# Sequence variants of a minibinder against a carboxymuconolactone decarboxylase-like domain-containing protein

The target is a carboxymuconolactone decarboxylase-like domain-containing protein.

Target sequence: MQARLNYYAIAPDAAKIMMEFEKYIKSTNLDATLLELVKTRASQINGCAFCLDMHTKDARANGETEQRLYALNAWRETDFYTEQERAALALAEAITQISVNPVSDELYHAVRKHFNEKDFVDLVYAINAINSWNRLAITMRAIPGKYQPAKK

Starting binder sequence: LKEKLEKALENLEGYGTSELMDLLYEVEDNISEETKDKFMKVFADMMSYFETTPVDDPEEVEEELLNYVKQAIEVLYNGVQ

Here is the predicted structure of the unmutated complex.
Amino acid sequence: MQARLNYYAIAPDAAKIMMEFEKYIKSTNLDATLLELVKTRASQINGCAFCLDMHTKDARANGETEQRLYALNAWRETDFYTEQERAALALAEAITQISVNPVSDELYHAVRKHFNEKDFVDLVYAINAINSWNRLAITMRAIPGKYQPAKK
Amino acid sequence: LKEKLEKALENLEGYGTSELMDLLYEVEDNISEETKDKFMKVFADMMSYFETTPVDDPEEVEEELLNYVKQAIEVLYNGVQ
């Protein structure tokens, strides 16, 4: 038995607030395929196995290919992703590693070519959300494997 | 609202974590805080099952998931005013 605290049961009000934040992100104009790439990439960087299991399953259920997921940690070395997706991935990496790598003016302007003001702010919130979930799951040693996406 | 919840009870496999929370948000103005708390208790138990126990048997996982989903939807159905 390696899991720690059941944070859903111990702090249900906080869990509900975080789920409301996910609902906000779902309501934005951001593409669902792009969002799952961002969530998966952040989870790779942070080493969150539970979140990797969940978001790769969600991505696959939404039509994502295996190859785009397998190559994701090396996305710069491929042409598998759109320019908008590449911009989002670059931002996700910088924000996830914000204590080591700044979000430079150069990066900001490059990403803004692909995301208007509202979409850019929403993207930052989506990246913050997945990082927050990663931190909870890692801290509490959530066990991957049981998650199943809804069937269509 | 009750018709939507009845249809959801007939299609449990279409409801995962996101879909359950969507149902809660759709009915939240028509249920008590007590009903919301009961729903969140079932949801928390489901998430605990996902996160704190090892995978044993995929068929048992699916059965337990459907049981949690059913319980969660029933809480909402019984609580809608």

All structures and effects described here come from computation, and none has been measured experimentally.

## 1. Tyr15 to Leu

Swapping the binder's loop residue Tyr15 to Leu is computed to be neutral, so the starting binder remains the parent sequence. Either side chain only grazes target Ala150, suggesting that the ring contributes little. Binder Met40 also loses contact with target Lys16.

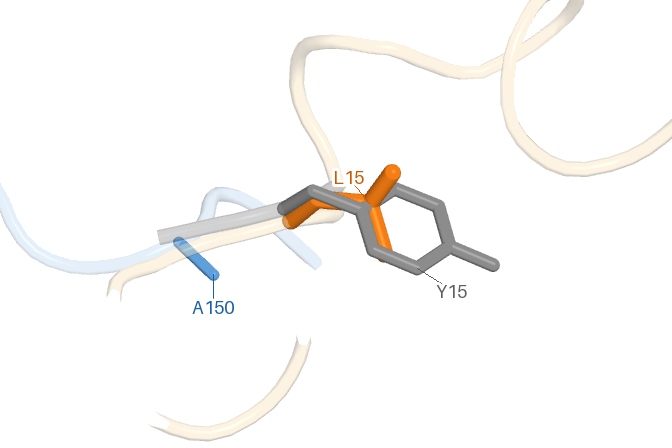
Tyr15 to Leu beside target Ala150, with the old side chain in gray, the new one in orange and target residues in blue. Dashes in these pictures mark polar contacts in a single prediction; the description keeps to bonds found in a majority of the models.

## 2. Val61 to Gln and Leu65 to Gln

Changing Val61 to Gln and Leu65 to Gln in helix 4 leaves predicted binding about the same, and neither swap is kept. The glutamines preserve the contacts with target Lys146 and Gln148 and add hydrogen bonds to both. These bonds may only repay the cost of taking the amides out of water.

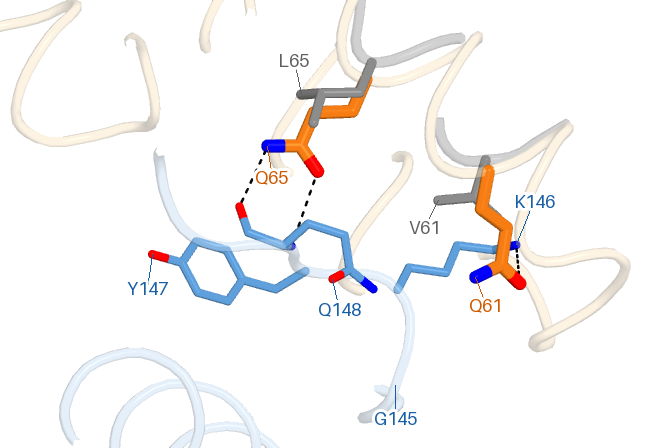
Val61 to Gln and Leu65 to Gln along target Gly145 through Gln148.

## 3. Phe50 to Glu and Glu51 to Tyr

The helix 3 swaps Phe50 to Glu and Glu51 to Tyr are together computed to be neutral and are not retained. Binder Glu50 still lies against target Lys146 and Tyr147. Binder Tyr51 trades a hydrogen bond to target Tyr7 for bonds to Asn6 and the Leu5 backbone, but its broader footprint brings no net gain.

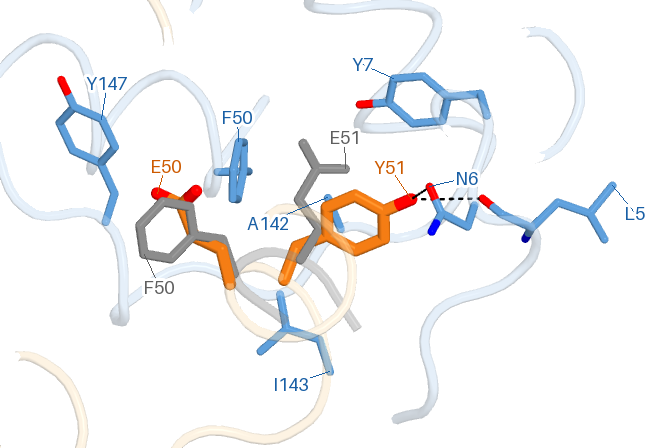
Glu51 to Tyr and Phe50 to Glu among target Leu5, Asn6, Tyr7, Phe50 and Tyr147.

## 4. Ser48 to Thr

With Ser48 to Thr in helix 3, predicted binding is essentially unchanged, and the parent sequence stands. Both hydroxyls hydrogen-bond to target Asn6, and threonine's extra contact with that residue appears to add little.

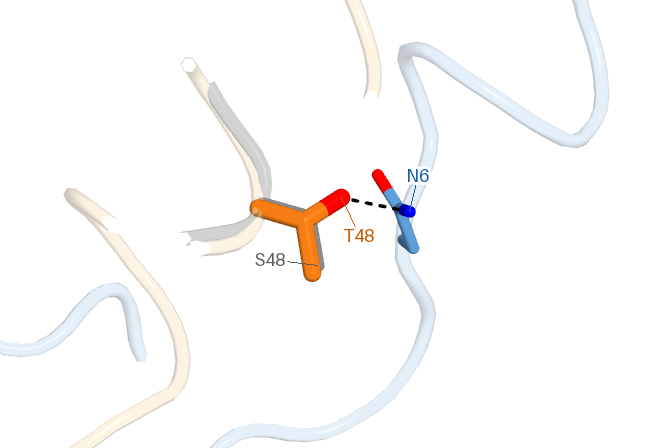
Ser48 to Thr next to target Asn6.

## 5. Ala44 to Lys and Glu51 to Phe

A design carrying Ala44 to Lys and Glu51 to Phe, both in helix 3, is predicted to bind more weakly and is dropped. Binder Ala44 rests against target Tyr8 and Ala9, whereas lysine keeps only Ala9. Binder Phe51 stays against target Tyr7 but loses the hydrogen bond to it. A charge may suit the nonpolar patch by position 44 poorly, although either swap could be responsible.

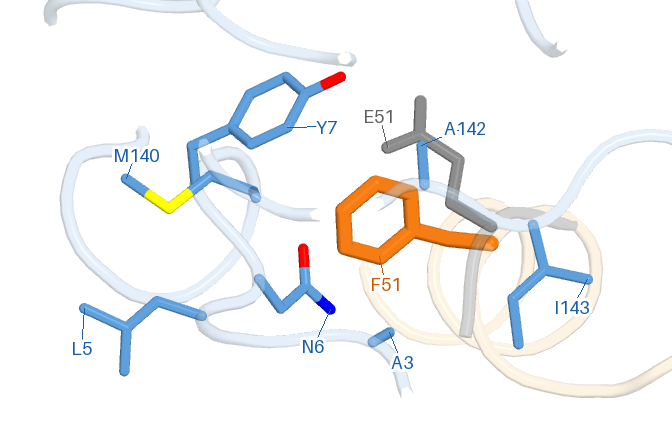
Glu51 to Phe near target Asn6, Tyr7, Ala142 and Ile143.

## 6. Tyr25 to Phe and Val61 to Arg

Tyr25 to Phe in helix 2, paired with Val61 to Arg in helix 4, is computed to be neutral and is not adopted. Without its hydroxyl, the binder's ring loses a hydrogen bond to the target Glu20 backbone but lies across Met19, Glu20 and Lys23. Binder Arg61 maintains contact with target Lys146. The hydroxyl seems dispensable here.

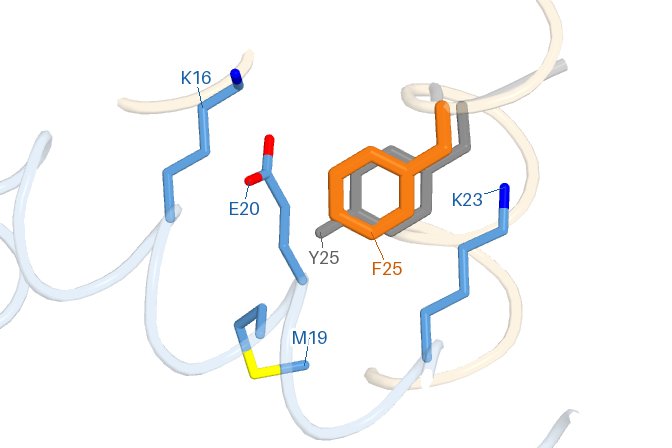
Tyr25 to Phe facing target Lys16, Met19, Glu20 and Lys23.

## 7. Ala44 to Asn, Met47 to Tyr and Pro54 to Gln

Combining Ala44 to Asn and Met47 to Tyr in helix 3 with Pro54 to Gln in the following loop is computed to be unfavorable, so the parent sequence stays. Binder Asn44 bonds to the target Tyr8 backbone but leaves Ala9, while binder Tyr47 extends to target Met19 and Met54. Binder Gln54 preserves the backbone bond to target Lys146, though binder Thr53 loses its side-chain bond there. Placing polar groups on a largely nonpolar surface may outweigh the added contacts.

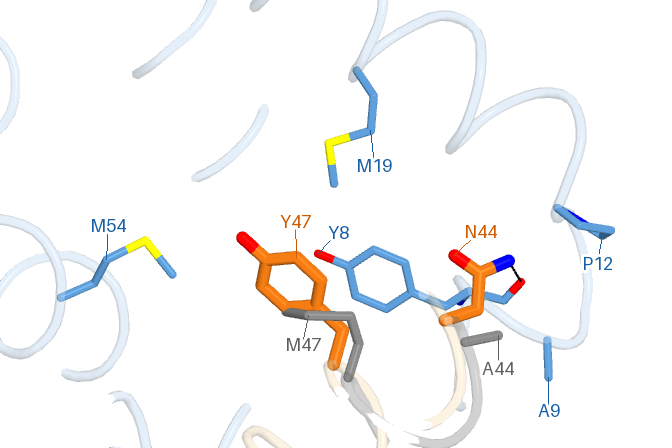
Met47 to Tyr and Ala44 to Asn with target Tyr8, Ala9, Pro12, Met19 and Met54.

## 8. Glu51 to Lys

Reversing a helix 3 charge with Glu51 to Lys has little effect on predicted binding, and glutamate stays. Lysine gives up the hydrogen bond to target Tyr7 but still lies against target Tyr7, Phe50 and Ala142, with the backbone bond to Ile143 intact. This single swap suggests that charge matters little at this position.

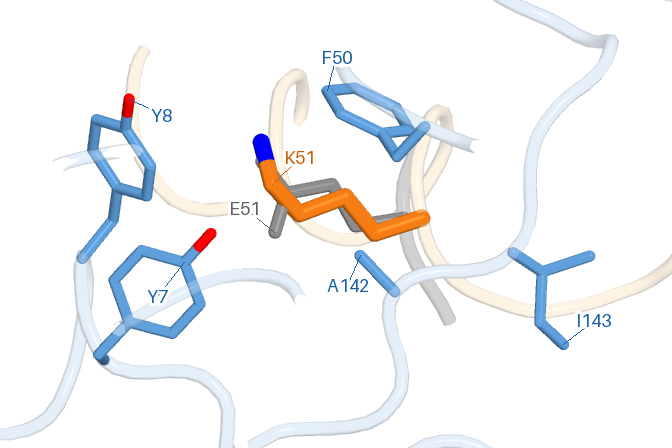
Glu51 to Lys amid target Tyr7, Tyr8, Phe50, Ala142 and Ile143.

## 9. Asp22 to Met and Val55 to Ile

The design with Asp22 to Met in helix 2 and Val55 to Ile in a loop is predicted to bind about as well as the parent sequence, which is retained. Methionine replaces a salt bridge to target Lys26 with packing against Lys23, and binder Tyr25 gains a bond to the target Met19 backbone, perhaps in compensation. Isoleucine meets target Gly145 and Lys146 as valine does.

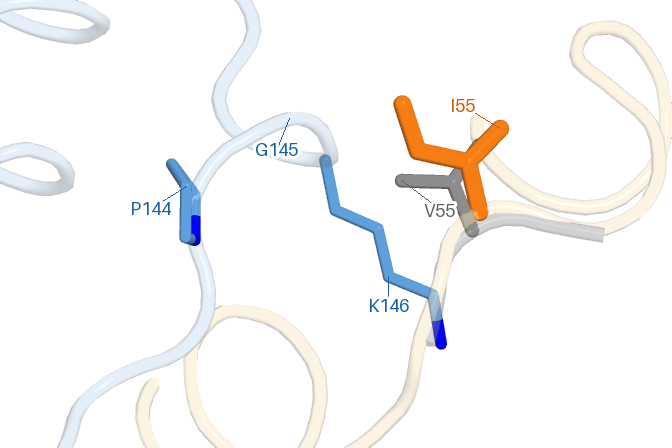
Val55 to Ile beside target Pro144, Gly145 and Lys146.

## 10. Leu1 to Met, Ser18 to Asn and Val61 to Ile

Leu1 to Met, Ser18 to Asn and Val61 to Ile are jointly computed to be neutral and are not carried forward. The binder's first residue has no lasting target contact in either form. In helix 2, Asn18 loses serine's hydrogen bond to target Lys26 and only skims Lys26 and Asp58. In helix 4, Ile61 conserves the contact with target Lys146.

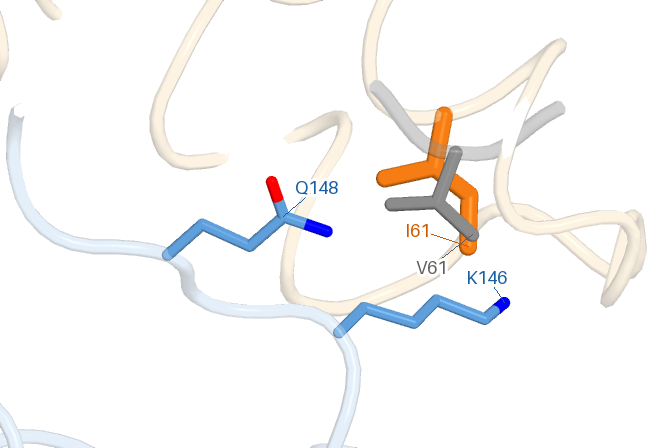
Val61 to Ile near target Lys146 and Gln148.

## 11. Phe50 to Trp, Glu51 to Phe and Thr53 to Asn

Predicted binding holds steady with Phe50 to Trp, Glu51 to Phe and Thr53 to Asn, around the end of helix 3, and the parent sequence is unchanged. Binder Trp50 still meets target Lys146 and Tyr147, and binder Phe51 spreads onto target Asn6 and Tyr8. Binder Asn53 keeps only the backbone bond to target Lys146. The tolerance of Phe51 here points tentatively to Lys44 as the liability in design 5.

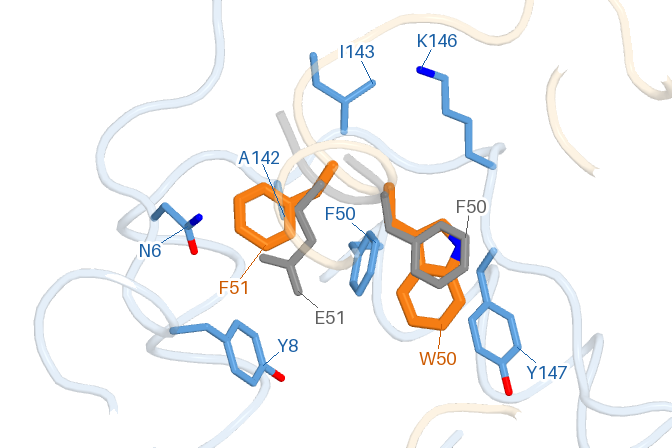
Glu51 to Phe and Phe50 to Trp with target Asn6, Tyr8, Phe50, Lys146 and Tyr147.

## 12. Glu13 to Gln, Gly16 to Tyr and Glu51 to Asp

The loop swaps Glu13 to Gln and Gly16 to Tyr, with Glu51 to Asp in helix 3, are computed to be neutral and are set aside. Binder Gln13 keeps the backbone bond to target Lys151, and binder Tyr16 adds packing along target Gln148 through Ala150. The shorter Asp51 withdraws from target Tyr7, Phe50 and Ala142, so gains and losses may cancel.

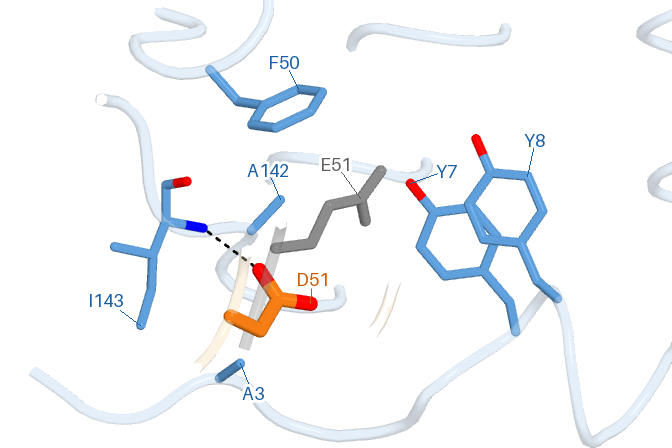
Glu51 to Asp among target Ala3, Tyr7, Phe50, Ala142 and Ile143.

## 13. Pro54 to Leu

With Pro54 to Leu in the loop after helix 3, the design is predicted to bind more tightly and becomes the parent sequence. Leucine loses proline's backbone bond to target Lys146 and only brushes target Met1, Ile143 and Lys146, so its own contacts do not explain the gain. Removing proline's constraint may let the binder settle differently: its Asp22, Met47 and Thr53 gain packing against target Lys26, Met54 and Lys146, respectively, while some contacts near the loop lapse.

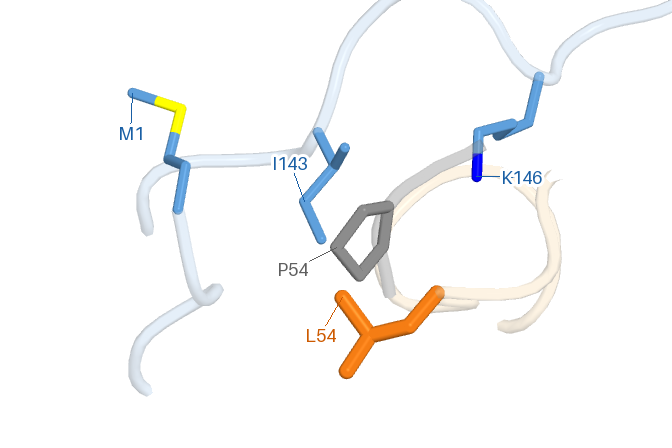
Pro54 to Leu near target Met1, Ile143 and Lys146.

## 14. Glu13 to Asp, Thr17 to Asp and Val69 to Ala

Introducing Glu13 to Asp, Thr17 to Asp and Val69 to Ala is computed to be unfavorable, and none is kept. Binder Asp13 retains the contacts with target Lys151, and position 69 in helix 4 has no persistent target contact. In helix 2, Asp17 loses threonine's hydrogen bond and packing with target Tyr147, and a salt bridge from binder Glu28 to target Lys23 disappears. Either loss could contribute.

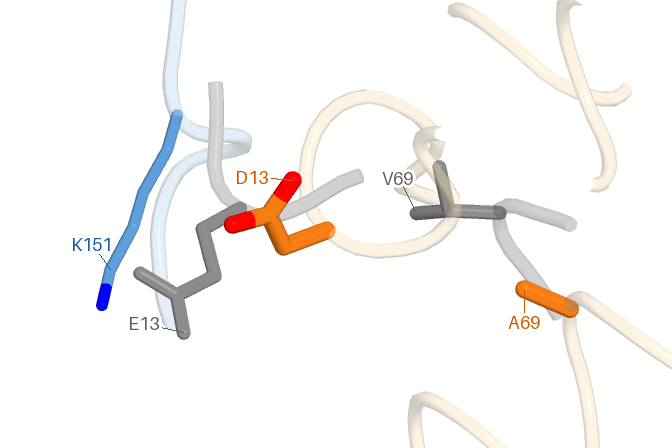
Glu13 to Asp and Val69 to Ala, shown with target Lys151.

## 15. Ser18 to Asn and Phe50 to Ile

Ser18 to Asn in helix 2 and Phe50 to Ile in helix 3 are together computed to be favorable, and both enter the parent sequence. Binder Asn18 hydrogen-bonds to target Asp58 in place of Lys26. Binder Ile50 stays against the rings of target Phe50 and Tyr147 while releasing Lys146. Asn18 lacks this bond in the neutral design 10, so its value may depend on the surrounding sequence, perhaps including the smaller residue at 50.

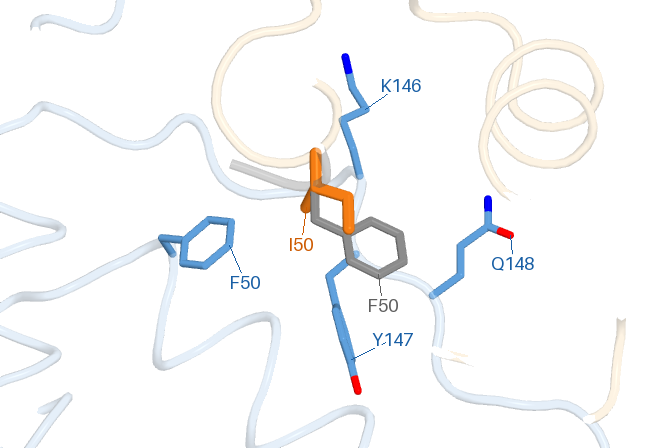
Binder Phe50 to Ile beside target Phe50, Lys146, Tyr147 and Gln148.

## 16. Glu19 to Ala, Tyr25 to Arg and Ile50 to Gln

The design bearing Glu19 to Ala, Tyr25 to Arg and Ile50 to Gln is predicted to bind far more weakly and is discarded. In helix 2, Ala19 no longer reaches target Ala150, and Arg25 forms a salt bridge with target Glu20 but sits near the like-charged Lys23. In helix 3, Gln50 largely disengages from target Phe50 and Tyr147. The binder's links to target Asp58 and Lys26 also break, so the penalty may have several sources.

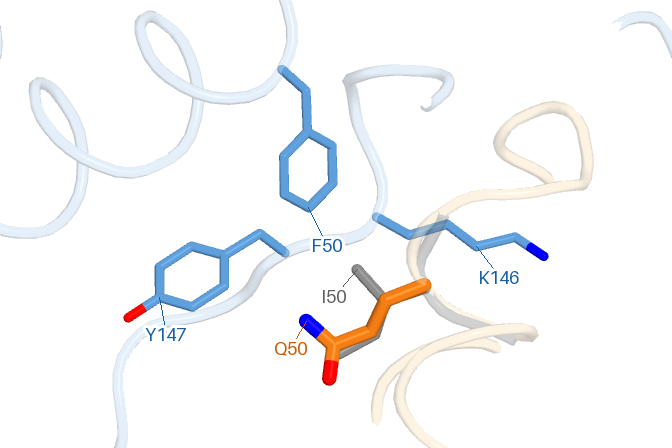
Ile50 to Gln facing target Phe50, Lys146 and Tyr147.

## 17. Glu13 to Phe and Glu33 to Lys

Glu13 to Phe in a loop, with Glu33 to Lys in helix 3, is computed to be unfavorable, leaving the parent sequence in place. Binder Phe13 keeps the contacts with target Lys151, and position 33 loses only a marginal approach to target Lys16. The cost may be indirect, since binder Asn18 and Glu28 lose their bonds to target Asp58 and Lys23, respectively.

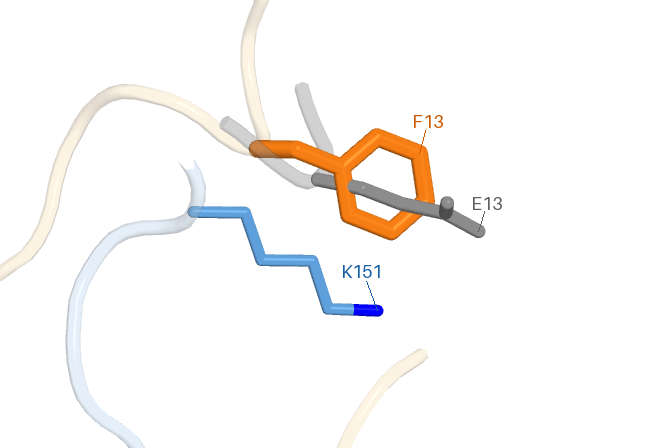
Glu13 to Phe next to target Lys151.

## 18. Gly14 to Val, Ala44 to Met and Glu62 to Arg

With Gly14 to Val, Ala44 to Met and Glu62 to Arg, the binder is predicted to bind more tightly, and all three swaps are carried forward. In helix 3, Met44 reaches beyond target Tyr8 to Pro12, Ala15 and Lys16. Loop residue Val14 stays peripheral, while Arg62 in helix 4 turns a salt bridge with target Lys151 into a like-charge pairing. Methionine's flexible, nonpolar chain is a plausible source of the gain, although new hydrogen bonds from binder Glu51 to target Tyr8 and from the binder Pro58 backbone to target Gln148 may contribute.

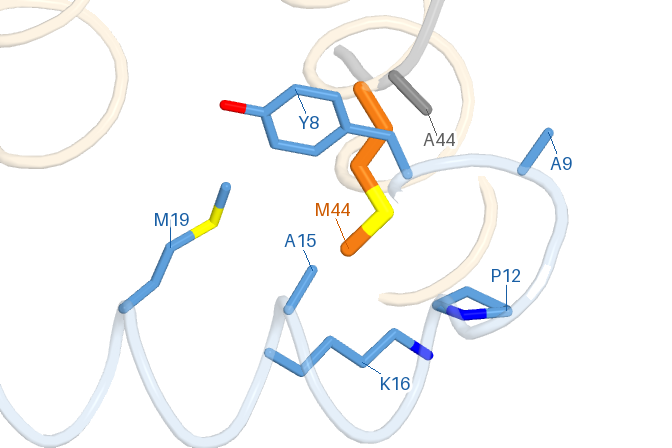
Ala44 to Met among target Tyr8, Pro12, Ala15 and Lys16.

## 19. Glu13 to Leu and Glu28 to Gln

Swapping Glu13 to Leu in a loop and Glu28 to Gln in helix 2 is computed to be strongly unfavorable, and neither is retained. Binder Leu13 keeps the backbone bond to target Lys151 and adds packing there. The uncharged Gln28 loses the salt bridge to target Lys23, and binder Pro58 loses its bond to target Gln148. The same bridge vanishes in designs 14 and 17, which suggests that it matters, though all three also alter position 13.

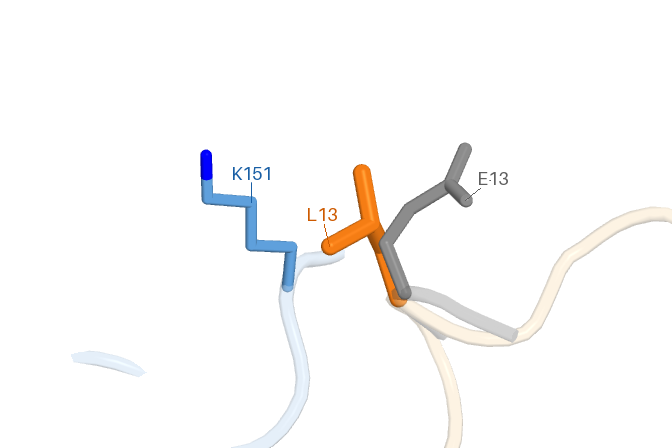
Glu13 to Leu beside target Lys151.

## The best design and what the target favors

Design 18 is the best overall and is predicted to bind far more tightly than the start. It carries Gly14 to Val, Ser18 to Asn, Ala44 to Met, Phe50 to Ile, Pro54 to Leu and Glu62 to Arg.

Final binder sequence: LKEKLEKALENLEVYGTNELMDLLYEVEDNISEETKDKFMKVFMDMMSYIETTLVDDPEEVREELLNYVKQAIEVLYNGVQ

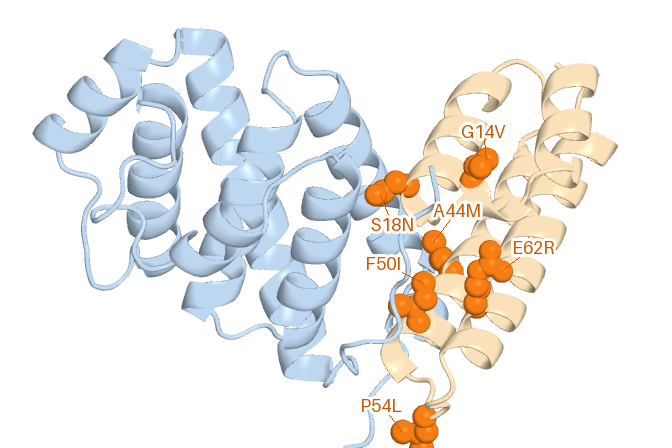
The final complex, with the target in pale blue, the binder in pale orange and side chains that differ from the start as orange spheres.

Along binder helix 3, the predictions favor nonpolar side chains: methionine at 44, spanning target Tyr8, Pro12, Ala15 and Lys16, and isoleucine at 50, against target Phe50 and Tyr147. Both are supported only in combination with other swaps, whereas leucine at loop position 54 is favorable alone. In helix 2, the predictions favor asparagine at 18 for target Asp58, with an aromatic ring at 25 and glutamate at 28 for target Lys23. Binder positions 51 and 61 sit in the interface but accept varied chemistry.

The predictions argue against lysine or asparagine at 44, against combining Ala19, Arg25 and Gln50, and against changes that break the binder's Glu28 salt bridge. They also make Glu13 worth keeping, since glutamine is its only replacement found in a design without a penalty. Extra contacts or hydrogen bonds alone often leave predicted binding unchanged.